Side-chain swaps in a minibinder for a bacterial DUF615 protein

The starting design is a 68-residue minibinder with three helices, modelled against a bacterial DUF615 domain-containing protein.

Target sequence: MTDTISRSEQKRRLKRIEDTAAELADLTNNDLKVFPGSDEIKREILSIRDLKGGARKRQIKHLAKIMREDSLDAVYDFLQQRKGSQQKIIQLEHEAEHLRDAIINEAMADQERCRQQQRDWEPGWPSPVIEAARRQYPGFDEVGARNAAHQYVRSRNRTYYRELYRIAKAALEQDEIRRRMA

Starting design: MSEFEKKVDKAIELFEKQGKKLEAKELALYKKEALKQLAKGSSSKSRAIFLHLFLMMSGLIKKAFANQ

In silico complex, binder last:
């Protein structure tokens, strides 16, 4: 490394380090357990979390100064991968909500059909949504999903609404893990 | 899971051969924390933490094998 780095490039490097320090200030305890930075950086992150306003801003700048002394490639890779993981998890949450809602909508439609036909309503309705879920997500708990949807539509007790979401999310999570293990 | 654990261990070995000590240490820490969450059972919180750790490990595994 030489003194030939332009002033503009040096300024961009310092800005990046400062932005990274601000991002590190928001790490969770679980993130810190696996954080690939130095113990000094880790201790500084911990000291920032209880600060507000100007004191927090000053301490983030102090963290940035400490970071100038380290190779940061592992820290940058960690933050990039963490962002990707968070985005995937949010995507799976949205997909689970959509699957939950699709199952509930089918259940409500079947309940109405049974009412119109003067038949008892049972959790075994013909369900294209559940059939597709079974094929796409091998770990999908069909029996649990049918029962939770049936009980939710009957009672509107949100315990069953949350249970159906949990079933959907678990299947999506298991499928993501399974595909990446192949 | 044991097949995934073997893949993680191979990736750690690859990082060590590549001189990437920080990546090897990071992956080993992820493995340790992931197994800890798996041992805690099926709570929604533990599964969410496990999935995050699993995704982080998957990224590092891909990096380790790409540098072969």
């Amino acid at each position: 490394m030489t003194d030939t780095i332009s002033r503009s490039e040096q300024k961009r490097r310092l800005k990046r380090i400062e932005d990274t320090a601000a991002e590190l200030a928001d790490l969770t305890n679980n993130d810190l357990k696996v954080f690939p930075g130095s113990d000094e950086i880790k201790r500084e992150i911990l000291s920032i979390r209880d600060l507000k306003g100007g004191a927090r801003k000053r301490q983030i700048k102090h963290l940035a100064k400490i970071m100038r002394e380290d190779s940061l490639d592992a820290v940058y890779d960690f933050l990039q991968q963490r962002k990707g993981s968070q985005q995937k998890i949010i995507q799976l949450e949205h997909e689970a909500e959509h699957l939950r809602d699709a199952i509930i909508n089918e259940a409500m439609a079947d309940q109405e059909r049974c009412r119109q036909q003067q038949r008892d309503w049972e959790p075994g309705w013909p369900s294209p949504v559940i059939e597709a879920a079974r094929r796409q997500y091998p770990g999908f708990d069909e029996v649990g999903a049918r029962n939770a949807a049936h009980q939710y539509v009957r009672s509107r007790n949100r315990t069953y609404y949350r249970e159906l979401y949990r079933i959907a999310k678990a299947a999506l999570e298991q499928d993501e893990i399974r595909r990446r293990m192949a | 899971m044991s097949e995934f654990e073997k893949k993680v261990d191979k990736a750690i070995e690859l990082f060590e051969k590549q001189g990437k000590k920080l990546e090897a240490k990071e992956l080993a820490l992820y493995k340790k924390e992931a197994l800890k969450q798996l041992a805690k059972g099926s709570s929604s919180k533990s599964r969410a933490i496990f999935l995050h750790l699993f995704l982080m490990m998957s990224g590092l595994i891909k990096k380790a094998f790409a540098n072969q």

The binder's third helix supplies most of the interface. Its Phe50, Leu51, Phe54 and Leu55 cover a patch around target Ile89, Ile177 and Arg180, while its His52 and Met56 lie by target Arg82. The second helix runs past target Lys33, Val34 and Pro36, and the first touches target Met181.

Nothing here is measured in a lab: both structures and outcomes are computed. Each step makes one or more swaps in the binder and compares the result with the reference, the best design so far.

1. Is E26D predicted to harm or help the complex? It harms it greatly. Binder Glu26, on the second helix, rests against target Pro36, but the aspartate variant has no reliable placement on the target. The charge is unchanged and the side chain is a carbon shorter, which suggests that reach matters here. The starting design remains the reference.

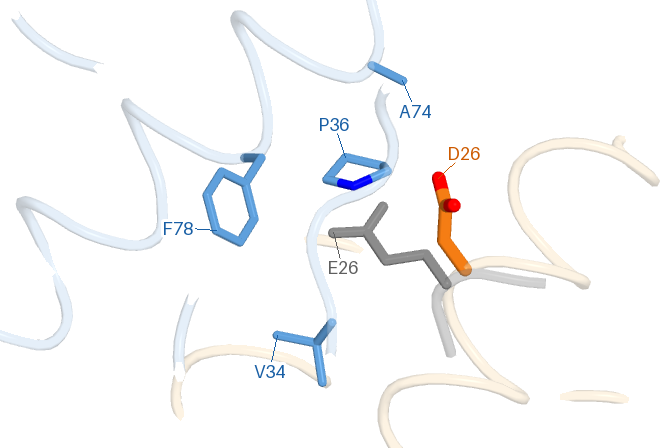
E26D, laid onto the earlier pose, is shown with the old side chain in gray, the new one in orange, and target Val34, Pro36, Ala74 and Phe78 in blue. Dashes in these pictures mark polar contacts in a single prediction; a bond that most other predictions lack is treated as absent in the text.

2. True or false: the M56H variant is predicted to bind less tightly than the reference? True, by a wide margin. Binder Met56, on the third helix, lies against target Phe78, Gln81 and Arg82, and with histidine the binder's position becomes uncertain. A rigid, polar ring may be a poor substitute for a flexible, nonpolar chain here. Met56 stays.

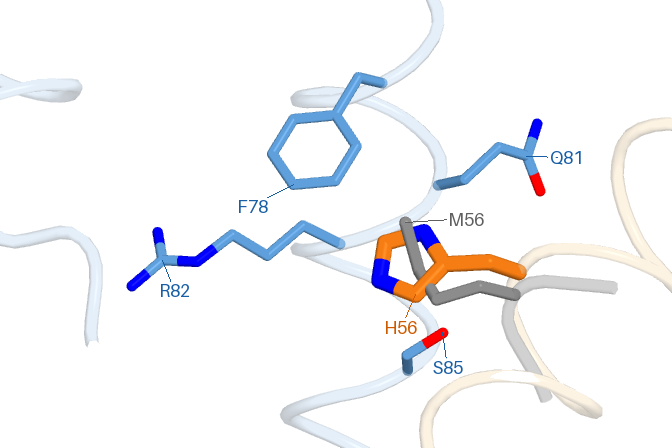
M56H is shown with target Phe78, Gln81, Arg82 and Ser85.

3. What do R47K and S58G together do to the computed strength of the complex? Nothing notable. On the third helix, binder Arg47 only grazes target Arg166 and Glu173, as binder Ser58 does target Arg180, and neither replacement holds a lasting contact. New contacts elsewhere, including binder Leu29 and Leu53 with target Val34, bring no net gain. Neither swap is kept.

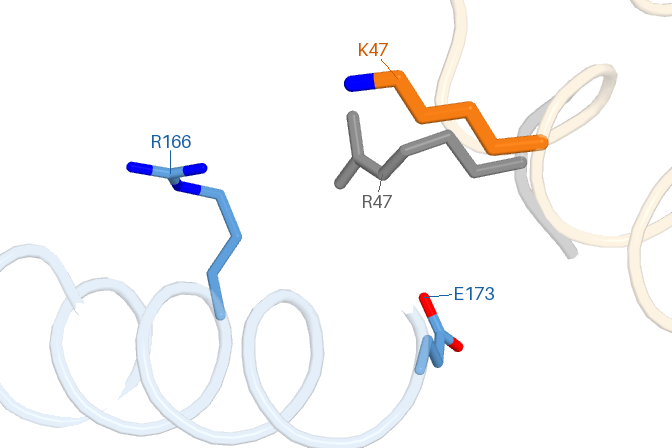
R47K is shown near target Arg166 and Glu173.

4. Which is expected to bind more strongly, the variant with F4Y and R47E or the reference? The reference, by far. Binder Phe4, on the first helix, touches target Met181, and binder Arg47 sits at the rim near target Glu173. The variant cannot be placed with confidence, and this step alone cannot divide the blame. Both swaps are dropped.

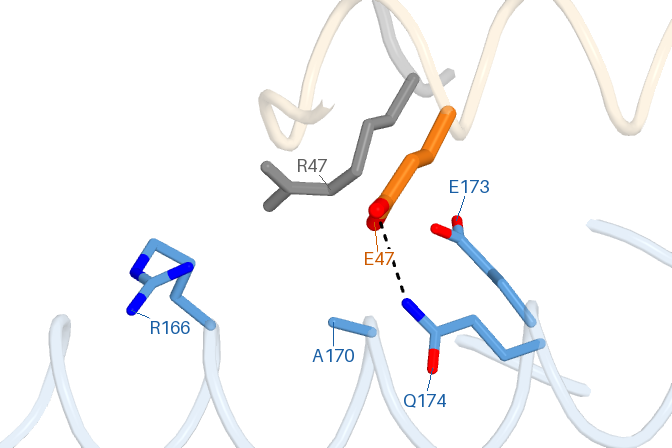
R47E is shown with target Arg166, Ala170, Glu173 and Gln174.

5. Is the variant with F4Y alone a stronger predicted binder than the reference? No, it is much weaker. Tyrosine adds only a hydroxyl to the ring beside target Met181, yet no dependable complex emerges. The polar group may be unwelcome in a nonpolar setting. F4Y could thus account for the previous loss, leaving the effect of R47E unknown. Binder Phe4 stays.

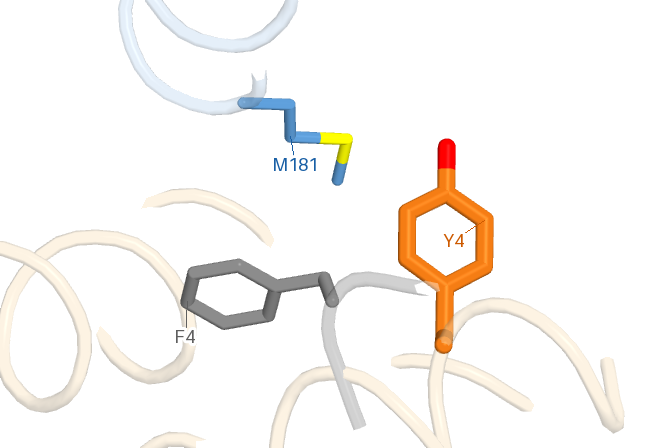
F4Y, laid onto the earlier pose, is shown beside target Met181.

6. Is E26M harmful or helpful to the modelled complex? Very helpful. Where glutamate meets only target Pro36, methionine also reaches target Asp77 and Phe78. Binder Tyr30 gains contact with target Phe78 and a hydrogen bond to target Gln81, although binder Lys63 loses its salt bridge to target Asp77. A long, uncharged chain probably suits the proline and phenyl rings, and it removes a negative charge near an aspartate. This variant becomes the reference.

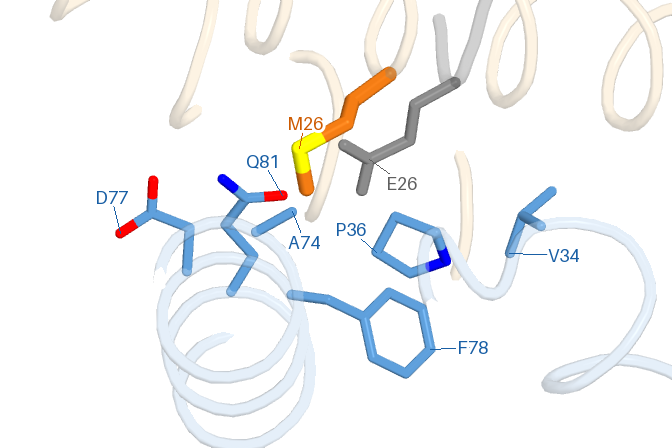
E26M is shown with target Val34, Pro36, Ala74, Asp77, Phe78 and Gln81.

7. True or false: M26H with Q37Y loosens predicted binding relative to the reference? True. Binder His26 keeps target Pro36 but loses target Asp77 and Phe78. Further along the second helix, Tyr37 forms a hydrogen bond to target Asn30, where glutamine has no lasting partner. Losing the methionine's packing plausibly outweighs that gain, though the swaps are not separated. Neither is kept.

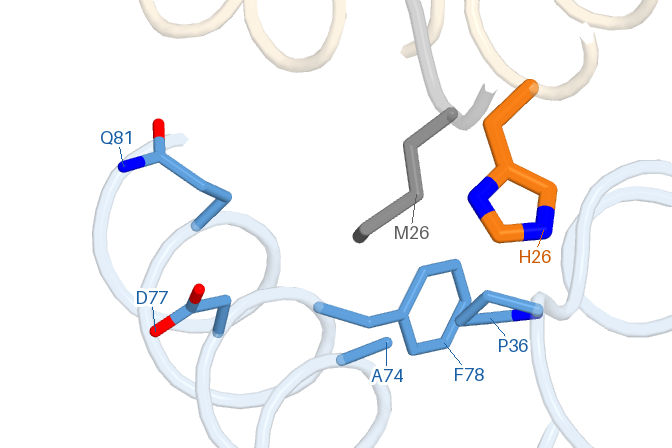
M26H is shown with target Pro36, Ala74, Asp77, Phe78 and Gln81.

8. What do E33R and L55F do to the predicted strength of the complex? They weaken it. Binder Glu33 lies against target Lys33 and Val34, whereas arginine loses the valine and puts a positive charge beside the lysine. Binder Phe55 keeps leucine's contacts with target Ser85, Lys88, Ile89 and Arg180 and adds target Leu92 and Glu176. Repulsion, crowding by the ring, or both could be responsible. The reference stands.

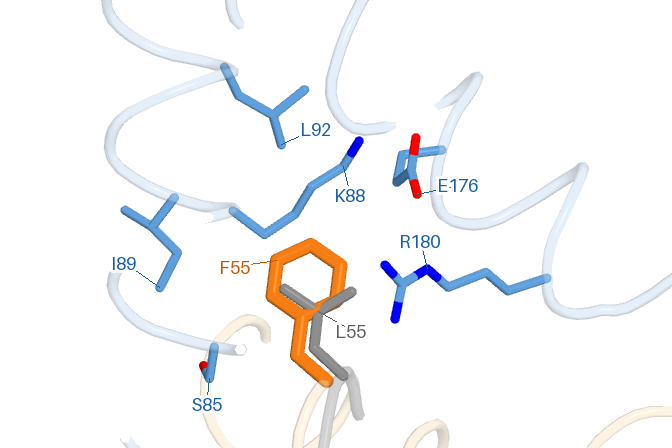
L55F is shown with target Ser85, Lys88, Ile89, Leu92, Glu176 and Arg180.

9. Is the M1E variant expected to bind more strongly than the reference? No, about equally. Binder Met1, in the loop that begins the chain, only brushes target Met181, and glutamate finds no steady partner. The position seems too peripheral to matter, and the swap is not kept.

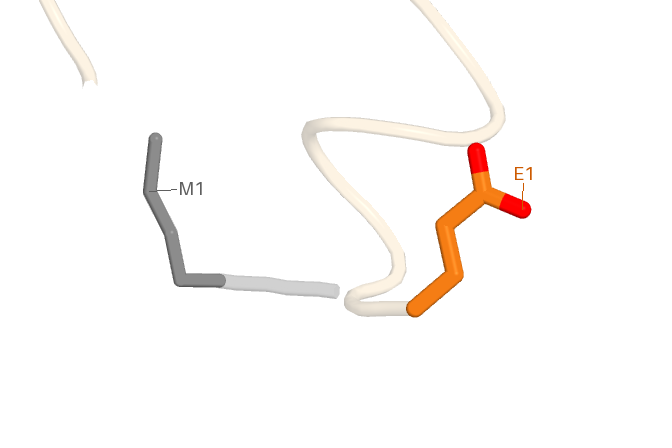
M1E is shown with the old binder laid onto the new pose and no target residue close enough to draw.

10. Are E33D and H52N together predicted to be harmful or helpful? Severely harmful. Binder His52, on the third helix, leans on target Arg82 and hydrogen-bonds to target Ser85, while binder Glu33 meets target Lys33 and Val34. Both replacements are shorter and may fall short of these partners, but the variant's placement is too uncertain to tell. Both are dropped.

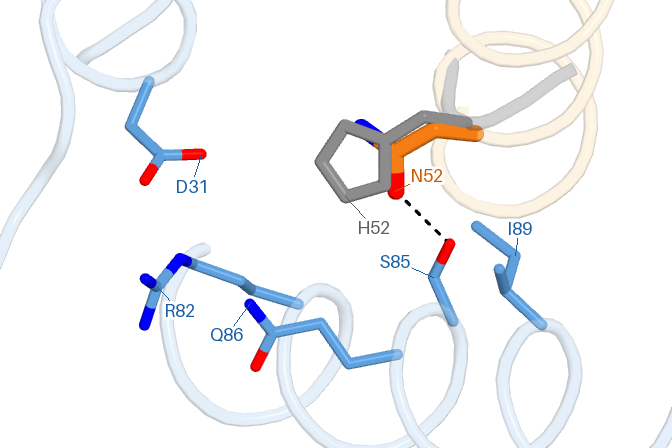
H52N is shown with target Asp31, Arg82, Ser85, Gln86 and Ile89.

11. True or false: the variant with L22H and M56Q is computed to bind less tightly than the reference? True, much less tightly. Binder His22, on the second helix, keeps leucine's contact with target Ala74 and adds a hydrogen bond to target Asp77. Binder Gln56 holds target Gln81 and Arg82 but loses target Phe78. Given step 2, the polar residue at binder position 56 is the likelier cause. Neither swap is kept.

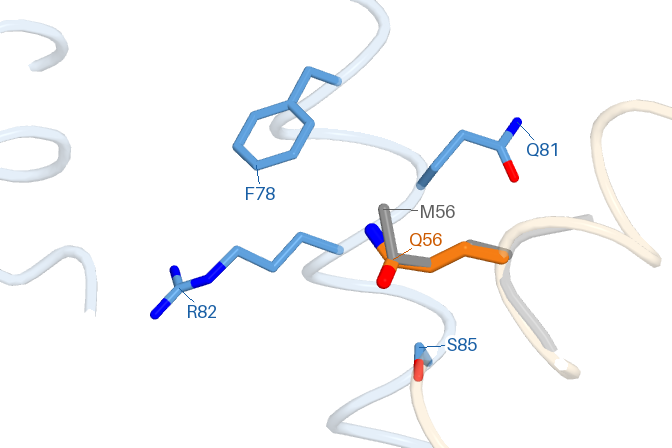
M56Q is shown with target Phe78, Gln81, Arg82 and Ser85.

12. What does M56E do to the modelled strength of the complex? It weakens it sharply. Glutamate forms hydrogen bonds to target Gln81 and Ser85 but gives up methionine's packing against target Phe78 and Arg82. Histidine, glutamine and glutamate now all point to a need for nonpolar contact here, which new hydrogen bonds apparently cannot replace. Binder Met56 stays.

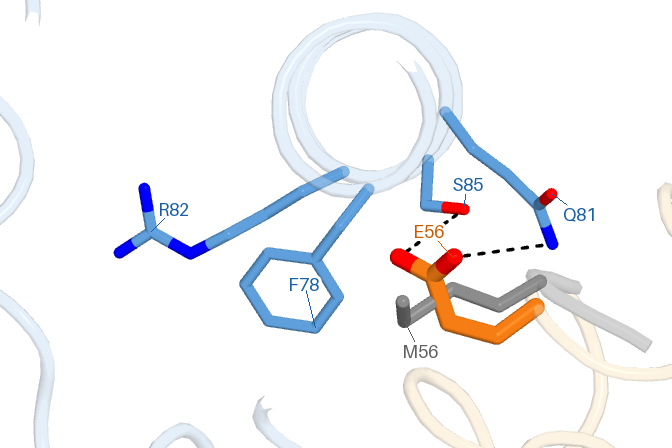
M56E is shown with target Phe78, Gln81, Arg82 and Ser85.

13. Which ranks higher in predicted binding, Y30Q with A48Y or the reference? The variant appears stronger. Binder Gln30 keeps target Val34 but sheds tyrosine's contacts with target Phe78 and Gln81. On the third helix, Tyr48 reaches target Ile89, where alanine makes no lasting contact, and binder Lys63 regains its salt bridge to target Asp77. Covering the nonpolar isoleucine may help, but neither swap is tested alone. Both join E26M in the new reference.

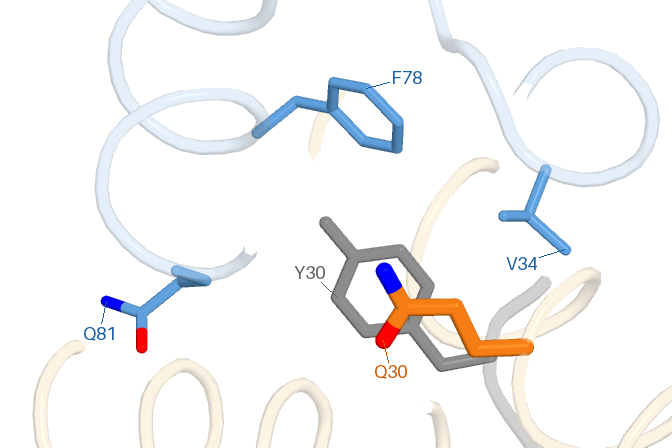
Y30Q is shown with target Val34, Phe78 and Gln81.

14. Is the variant with L22K and E23H a stronger predicted binder than the reference? Yes, stronger. Binder Lys22 retains leucine's contact with target Ala74 and adds a salt bridge to target Asp70 and a hydrogen bond to the backbone of target Ser71. Binder Glu23 sits close to the like charge of target Asp77, whereas histidine hydrogen-bonds to it and also meets target Asp73. The pair seems to complement this acidic stretch, and both swaps enter the reference.

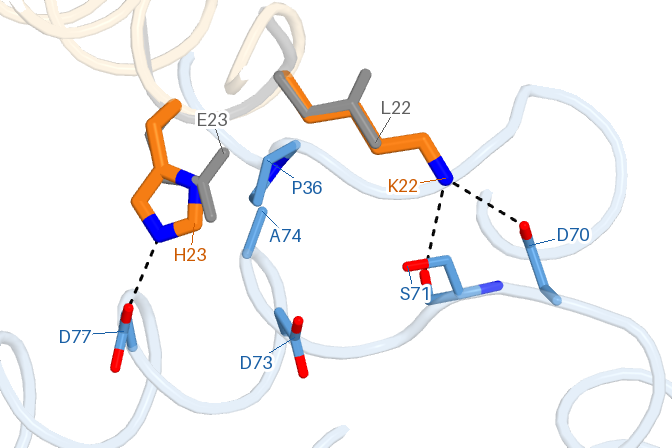
L22K and E23H are shown with target Pro36, Asp70, Ser71, Asp73, Ala74 and Asp77.

15. Is F54I harmful or helpful to the computed complex? Neither; it is roughly neutral. Binder Phe54, on the third helix, covers target Ile177, Arg180 and Met181, and isoleucine keeps the last two. Binder Arg47 gains a salt bridge to target Glu173, perhaps offsetting lost contacts. A smaller nonpolar side chain seems adequate, but the reference keeps phenylalanine.

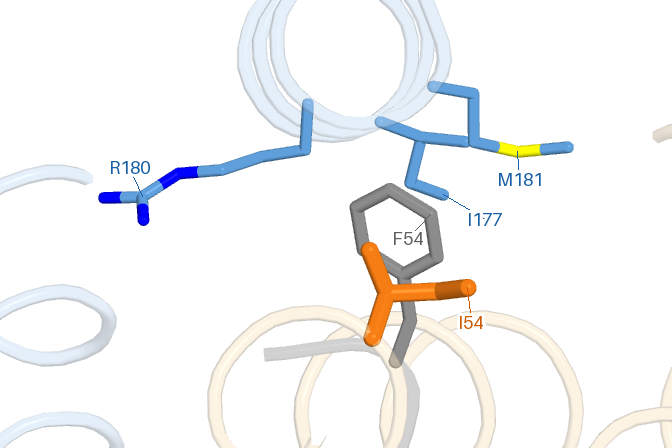
F54I is shown with target Ile177, Arg180 and Met181.

16. True or false: the S58F variant is expected to bind less tightly than the reference? False; predicted binding is roughly equal. Binder Ser58 hydrogen-bonds to target Arg180, and phenylalanine lies against that arginine instead. One kind of contact apparently stands in for the other. Serine stays.

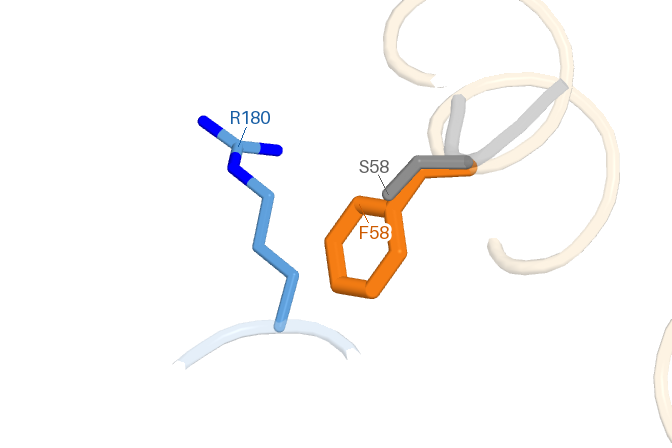
S58F is shown beside target Arg180.

17. What do K7E and M57L do to the predicted strength of the complex? Nothing notable. Binder Lys7, on the first helix, only skims target Arg180, Met181 and Ala182, and glutamate holds no contact. At binder position 57, neither side chain engages the target steadily, so little seems to be at stake. The reference is unchanged.

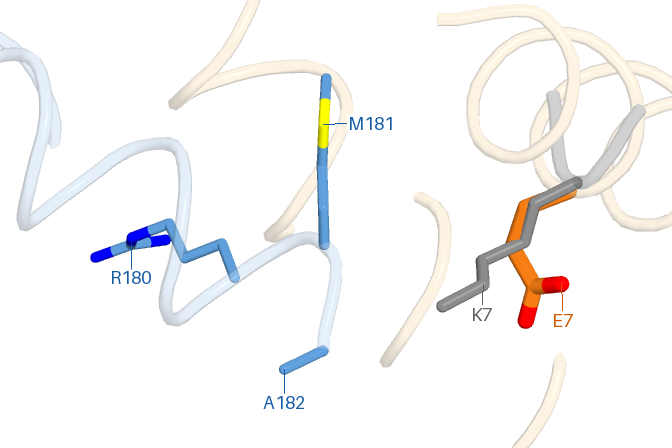
K7E is shown near target Arg180, Met181 and Ala182.

18. Which is modelled to bind more strongly, E33L with S58Y or the reference? Neither; they look equivalent. Binder Leu33 settles against target Lys33 and Val34, which glutamate only grazes in this reference. Binder Tyr58 trades serine's hydrogen bond for packing against target Arg180. The contacts do not explain why the closer fit brings no gain. Neither swap is kept.

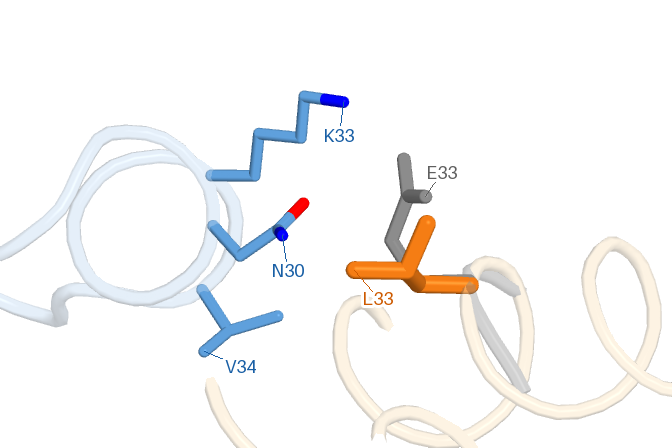
E33L is shown with target Asn30, Lys33 and Val34.

The best design overall comes from step 14 and carries L22K, E23H, E26M, Y30Q and A48Y. Its predicted binding ranks far above that of the start, and its interface is modelled with confidence.

Final design: MSEFEKKVDKAIELFEKQGKKKHAKMLALQKKEALKQLAKGSSSKSRYIFLHLFLMMSGLIKKAFANQ

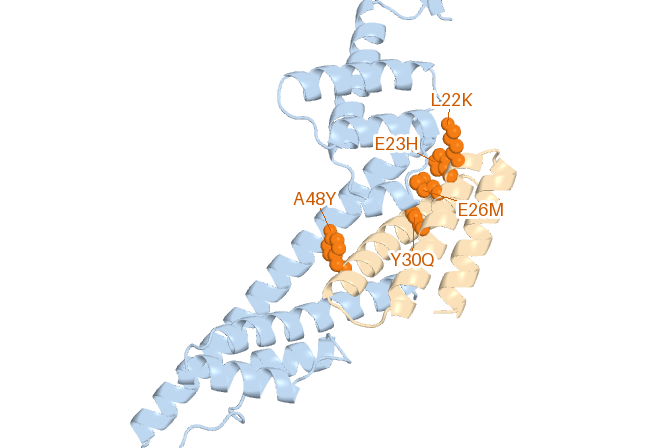
The final complex is shown with the target in pale blue, the binder in pale orange, and side chains that differ from the start as orange spheres.

For this target, the predictions favor long, flexible, nonpolar side chains at binder positions 26 and 56, where methionines meet target Phe78. They favor binder Lys22 and His23 as a pair, offering positive charge and hydrogen bonds to the acidic stretch from target Asp70 to Asp77, and binder Tyr48 against target Ile89 in combination with binder Gln30. They also support keeping binder Phe4 by target Met181 and, less certainly, binder His52 by target Ser85. Nonpolar binder residues 51, 54 and 55 cover the patch around target Ile89, Ile177 and Arg180, with phenylalanine or isoleucine serving at 54.

The predictions argue against polar or charged residues at binder position 56, acidic residues at 26 and tyrosine at 4. M26H, E33R, E33D, H52N and L55F deserve caution, though each loses only alongside another swap. The swaps tried at binder positions 1, 7, 57 and 58 make little predicted difference, and added contacts alone are no guarantee of a better design.